# Tuning an antibody interface against plastocyanin

The target was plastocyanin: MSVLPRLCLAAGLSLMGTAASAATIEVTIEQLTFKPAVVTARPGDTILWRNKDVMDHTATSKGNFDVVIPSGKSGSTVVKNSGSFDYDCRYHPNMKGRIEVGR

The starting binder was an antibody Fv: VH: EVQLVQSGAEVKKPGESLKISCKGSGYTFTEYKIGWVRQMPGKGLEWMGDISPEHDESYYSEKFKVQVTISADKSISTAYLQWSSLKASDTAMYYCARAKPDSTMYYDYWGQGTLVTVSS VL: DIVMTQTPLSLSVTPGQPASISCRSSQSLVSNNGIILLHWYLQKPGQSPQLLIYEASNRAEGVPDRFSGSGSGTDFTLKISRVEAEDVGVYYCMQTIQRPLTFGQGTKVEIK

Backbone model:
């Protein structure tokens, strides 16, 4: 569940700070759904989709990301901006998800 | 228009190798997965596995995983099923079929079948 | 593996009469999105299988409207409203909700 941190953000009681590691948030694609459908992230986190279905899928938010995830494979994106990002599969528009990116 | 044309019937002996083919035409070959289905004489249909020519990814039924190799050459729009060492129990009709990977994976077109006979 | 069980395994029908074929799966074939991942094929004598019904109830192109599919969950039915001589062959259900893809045993339909 972790992405190797490239950021050293020092935060601490000594005012020297510590770097927080970026997280990897897994979303499983199964039975034509995103599981979980809603995830919470912070800027710099990676969303990792794992496709367990027999068909190909995407995770697509127009203007934000378009990740193709072939059957049995994974795909990922790094969320950079805070906000609420609805997405779906371009092949199966009733497959819906959302990433809530806080600060 | 859409066609899947398979290689001709084969008569083989146990222990011999074999590679049979399935050539797609009338459509964009790399947009579809190719599945292989076995039908033993007088029996029903068995899914053996499939391949995505675009991604060069194959998946096997556990029953067939170590017995056959599924491959494709997208430059000539052809998928293959091959054995390194045939057994008499491999005697069967073998079909290829296509499915669009962004659909629900039903097979909309099938090849004509390749009869493989393995006997002493 | 999902086991697909068809009944009956053999069916002899007077021409012009209806026929009904049942397919039962060991697990639900309804995706979490509500799409039903159950399909029907006909293999006429000496021929390759051909698609009849996809996603439980949709007729493939060129399939006559005397063929209909229904069902959900684990229980599915293919109906032929008036059997014709060209409908003779073996009917198979197939699931695509998970690998390995699996077929029913087949139902042989013949004219009496």

The site lay mostly on target loops, including Q31–L32, D53–D56, P70–S71 and the region from Y91 to M95, with K35 and K73 on nearby strands. Binder residues are marked VH or VL, unmarked residues belong to the target, and numbering is sequential along each chain.

All structures and effects on binding were computed predictions, not measurements. Each trial modified the current lead, initially the starting Fv.

## Trial 1: VH P101N/VL I35M

VH P101N/VL I35M left the modelled interaction about the same. VH N101 kept proline's backbone hydrogen bond with D56 but lost its packing there, while VL M35 took over the nonpolar contact with L32. Elsewhere, VH T104 met M55, and VH K33 lost its hydrogen bond to V54. Neither replacement was kept.

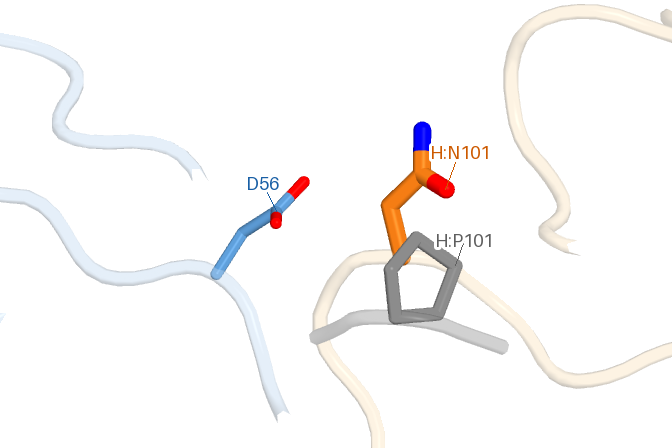
VH P101N beside D56, with the old side chain gray, the new one orange and the target blue. Here and below, any dashes link polar atoms that lie close in one sampled model; the discussion ignores those that don't recur across predictions.

## Trial 2: VL N32D/T96V

The predicted effect of VL N32D/T96V was neutral. VL D32 still held Q31, adding a hydrogen bond, and traded contacts with T33 for a salt bridge to positively charged K35. VL V96 only grazed V54. The lead stayed unchanged.

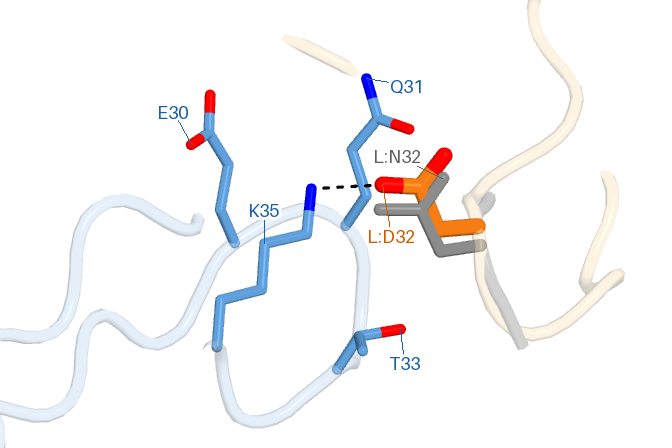
VL N32D with target Q31, T33 and K35.

## Trial 3: VH P101F/VL I97S

With VH P101F/VL I97S, the modelled interaction got weaker. VH F101 retained the backbone bond to D56 but shifted its packing to Y91, and the smaller VL S97 hardly reached Q31. Either added bulk or lost packing could have been responsible, and both replacements were dropped.

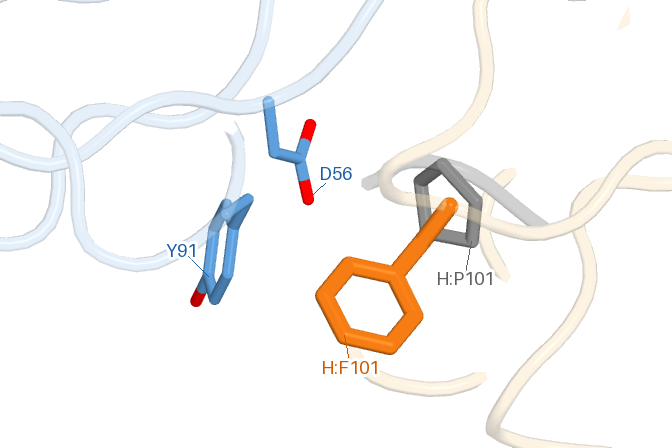
VH P101F with target D56 and Y91.

## Trial 4: VH Y59R/VL L37F

VH Y59R/VL L37F had a strongly negative predicted effect and was discarded. In the current lead, VH Y59 hydrogen-bonded to the S71 backbone, and VL L37 brushed L32 and M55. The variant could not be placed reliably, so charge repulsion near K73 or crowding by phenylalanine remained guesses.

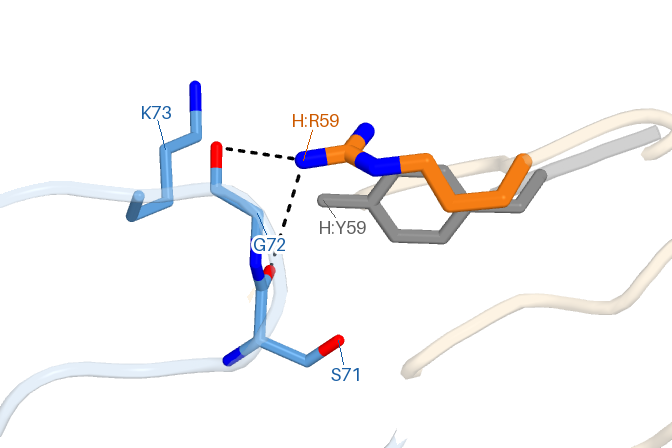
VH Y59R with target S71, G72 and K73.

## Trial 5: VH P101S/VL L101Y

Predicted binding held level after VH P101S/VL L101Y, and the lead stood. Serine preserved the D56 hydrogen bond, which needs only main-chain atoms. The larger VL Y101 rested against V54, which leucine had only skimmed, but VL I97 lost its packing against Q31.

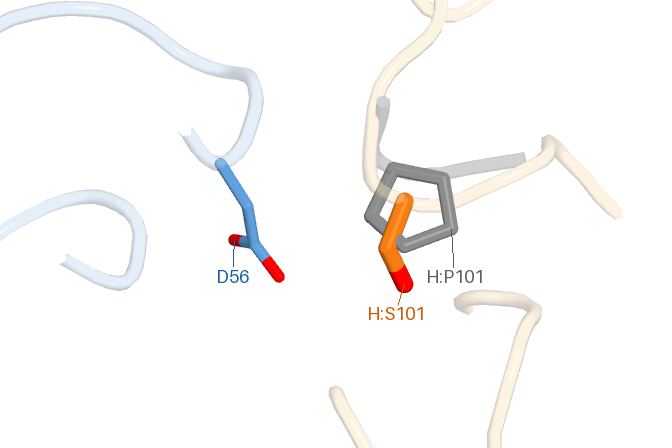
VH P101S with target D56.

## Trial 6: VH S103Y/VL L101Y

The modelled interaction weakened with VH S103Y/VL L101Y, so neither was retained. VH S103 had lightly touched M55 and H92, and the variant gave no dependable structure. Since VL L101Y was tolerated in trial 5, a bulky ring at VH 103 was the likelier problem, though it was never tested alone.

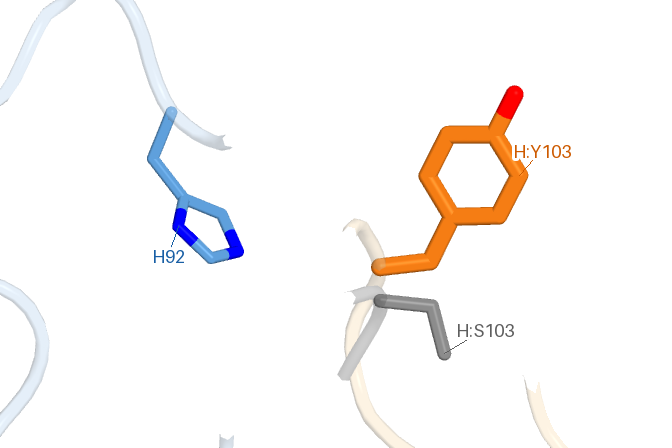
VH S103Y with target H92.

## Trial 7: VH D102P/VL R99K

For VH D102P/VL R99K, the predicted effect was negative. VH D102 had contacted Y91 and bonded to H92 through its backbone, while VL R99 had engaged V54 and S71. Proline restricts the backbone and lysine lacks arginine's broad hydrogen-bonding group, but the new geometry was too uncertain to confirm either explanation. The pair was dropped.

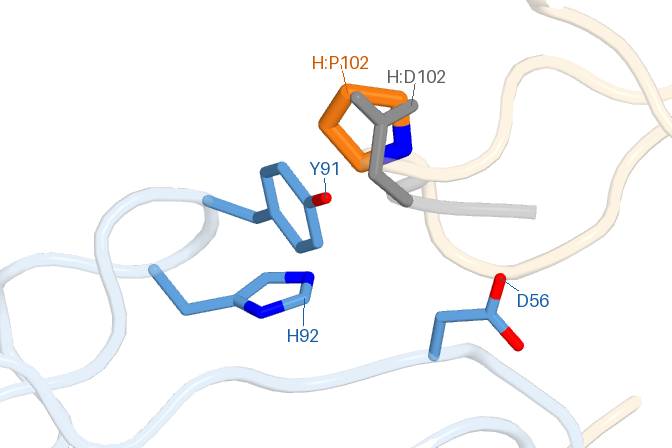
VH D102P with target D56, Y91 and H92.

## Trial 8: VH D102Y/VL N33D

VH D102Y/VL N33D made little difference to predicted binding and was not kept. The tyrosine spread across D56, H57 and Y91, preserving the H92 bond, and VL L101 settled against V54. VL D33 stayed against N94 but lost its packing and hydrogen bond with L32. Gains and losses may have cancelled.

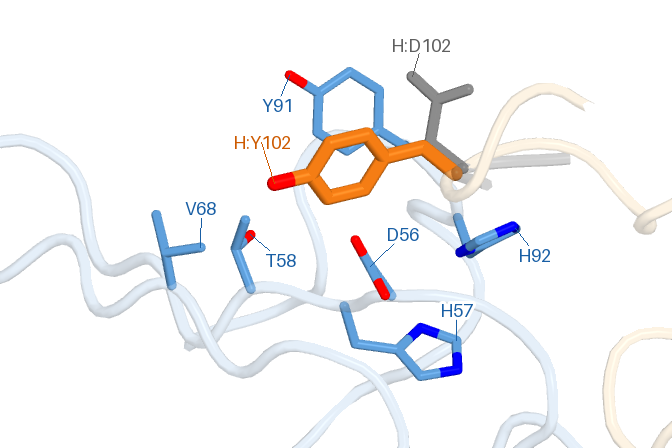
VH D102Y with target D56, H57, Y91 and H92.

## Trial 9: VL N32H/N33K

VL N32H/N33K made the modelled interaction weaker. VL H32 held Q31 but let go of T33, while VL K33 moved its hydrogen bond from the L32 backbone to that of N94 and lost its packing against N94. Added positive charge may have suited a loop near K35 poorly. The starting Fv remained the lead.

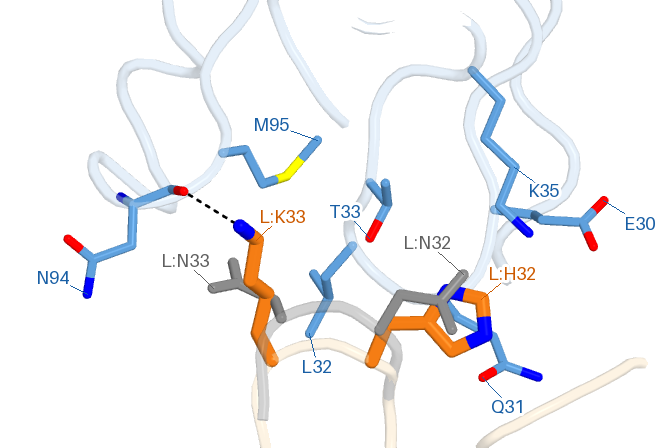
VL N32H/N33K with target Q31, L32, T33, K35 and N94.

## Trial 10: VH E57I/VL N32D

With VH E57I/VL N32D, the modelled interaction got stronger, and this became the current lead. VH I57 gave up a salt bridge but still lay against K73, whose long hydrocarbon stem can accommodate a nonpolar partner. VL D32 again exchanged T33 contacts for a K35 salt bridge and further bonding to Q31. That replacement had been neutral alongside VL T96V, so the gain may have come from isoleucine or from the combination.

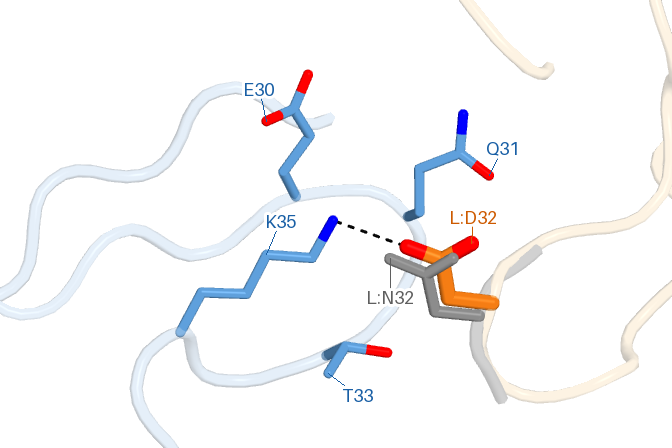
VL N32D with target E30, Q31, T33 and K35.

## Trial 11: VH H55F/D102T

The predicted effect of VH H55F/D102T was positive, and both were carried forward. VH F55 kept the P70 contact, plausibly offering proline a better nonpolar face. VH T102 preserved the Y91 and H92 contacts while removing a negative charge near D56. The VH S103 backbone gained a bond to H92, although VH K33 lost its links to V54 and D56. Neither replacement could be credited separately.

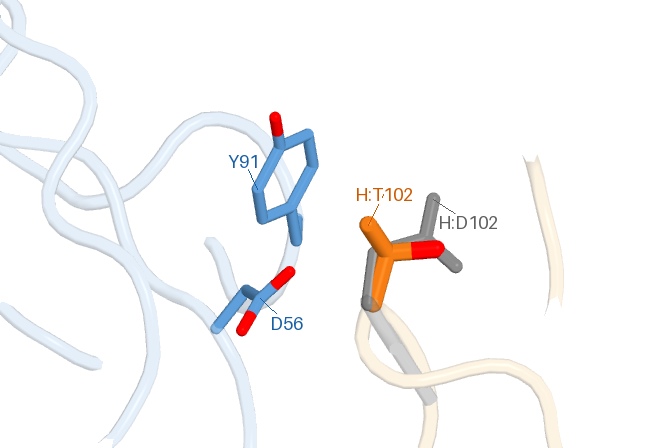
VH D102T with target D56 and Y91.

## Trial 12: VH T102V/VL S31N

After VH T102V/VL S31N, the modelled interaction was far weaker. Valine retained threonine's contacts, and VL N31 gained a bond to the Q31 backbone while losing L32. Although VH K33 recovered its contacts, backbone hydrogen bonds disappeared between VH P101 and D56, VH S103 and H92, and VL D32 and Q31. These modest replacements may have shifted both loops, and neither was kept.

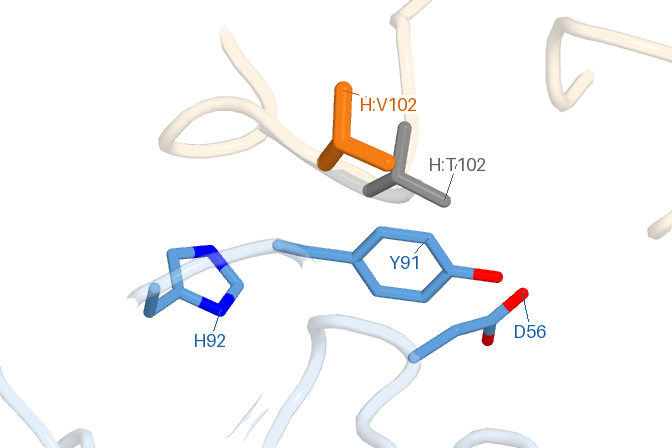
VH T102V with target D56, Y91 and H92.

## Trial 13: VH S58T/VL V30L

VH S58T/VL V30L strengthened the modelled interaction and became the current lead. Before and after, VH 58 had no consistent target contact and VL 30 only grazed Q31. Nearby, VL N33 gained a hydrogen bond to the N94 backbone, and VL L37 closed against L32 as VL S31 lost that contact. The benefit was probably indirect, perhaps through loop positioning.

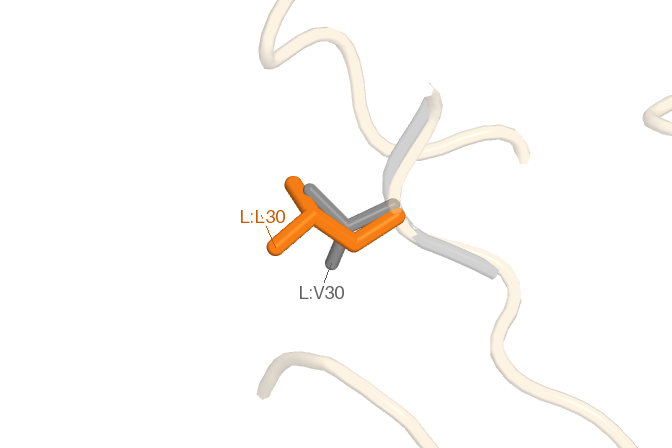
VL V30L, with no target residue near enough to draw.

## Trial 14: VH T102R/VL N33P

The predicted effect was negative for VH T102R/VL N33P, leaving the lead in place. Arginine maintained the Y91 and H92 contacts. VL P33 lay against L32, N94 and M95 but lost asparagine's hydrogen bonds, and VL D32 lost a bond to Q31. Proline cannot donate hydrogen bonds, which offered a plausible explanation without clearing arginine.

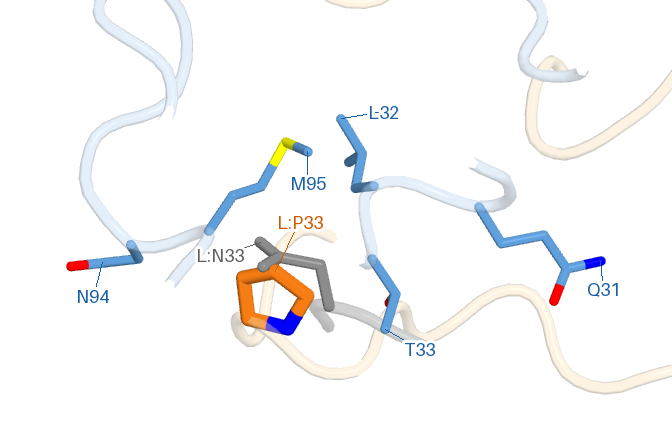
VL N33P with target Q31, L32, N94 and M95.

## Trial 15: VH I57W/VL I35L

VH I57W/VL I35L weakened the modelled interaction sharply and was rejected. Like the isoleucines they replaced, tryptophan contacted K73 and leucine contacted L32. The contacts did not explain the drop.

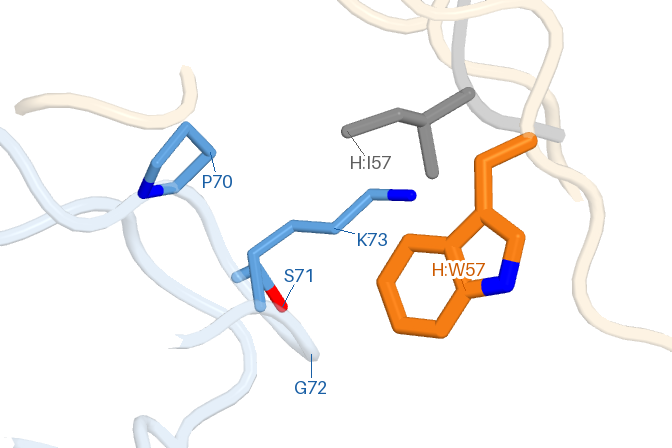
VH I57W with target P70, S71, G72 and K73.

## The final design

The best design came from trial 13 and carried VH H55F/E57I/S58T/D102T and VL V30L/N32D. Its interface was confidently modelled, and its predicted interaction was far stronger than at the start.

Its sequence was: VH: EVQLVQSGAEVKKPGESLKISCKGSGYTFTEYKIGWVRQMPGKGLEWMGDISPEFDITYYSEKFKVQVTISADKSISTAYLQWSSLKASDTAMYYCARAKPTSTMYYDYWGQGTLVTVSS VL: DIVMTQTPLSLSVTPGQPASISCRSSQSLLSDNGIILLHWYLQKPGQSPQLLIYEASNRAEGVPDRFSGSGSGTDFTLKISRVEAEDVGVYYCMQTIQRPLTFGQGTKVEIK

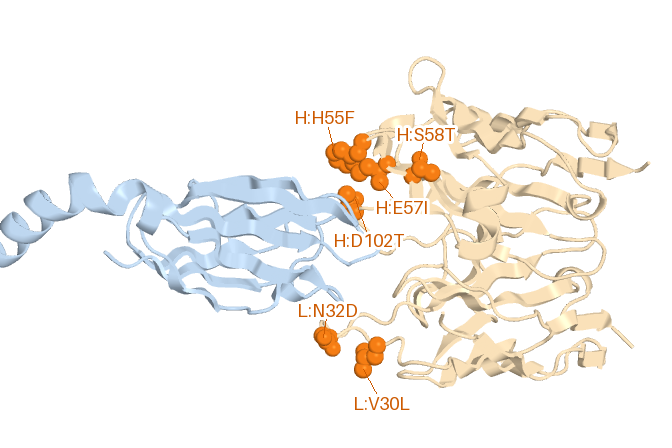
The final complex, with the target pale blue, the binder pale orange and side chains changed from the start as orange spheres.

## What plastocyanin wants from a binder

The predictions favored an interface built on backbone hydrogen bonds, from VH 101 to D56, VH 102 and 103 to H92, and VL 32 and 33 to Q31. Compact side chains suited VH 101 and 103, while VH 102 ended as threonine but also accommodated tyrosine. In VL, the preferred pairing was aspartate at 32, facing K35, and asparagine at 33, bonding to the L32 and N94 backbones.

Around these bonds, the favored design placed nonpolar side chains: VH F55 on P70, VH I57 along K73, VH M105 over V54 and M55, and VL I35 and L37 against L32. VH Y59 and VL R99 supplied hydrogen bonds to S71. Salt bridges to K73 and D56 appeared dispensable.

The predictions disfavored pairs that put large rings at VH 57, 101 or 103, proline at VH 102 or VL 33, or positive charge at VH 59 or VL 33. Even the conservative VH T102V/VL S31N fared badly. Because every replacement came with a partner, these cautions apply most firmly to the combinations tried.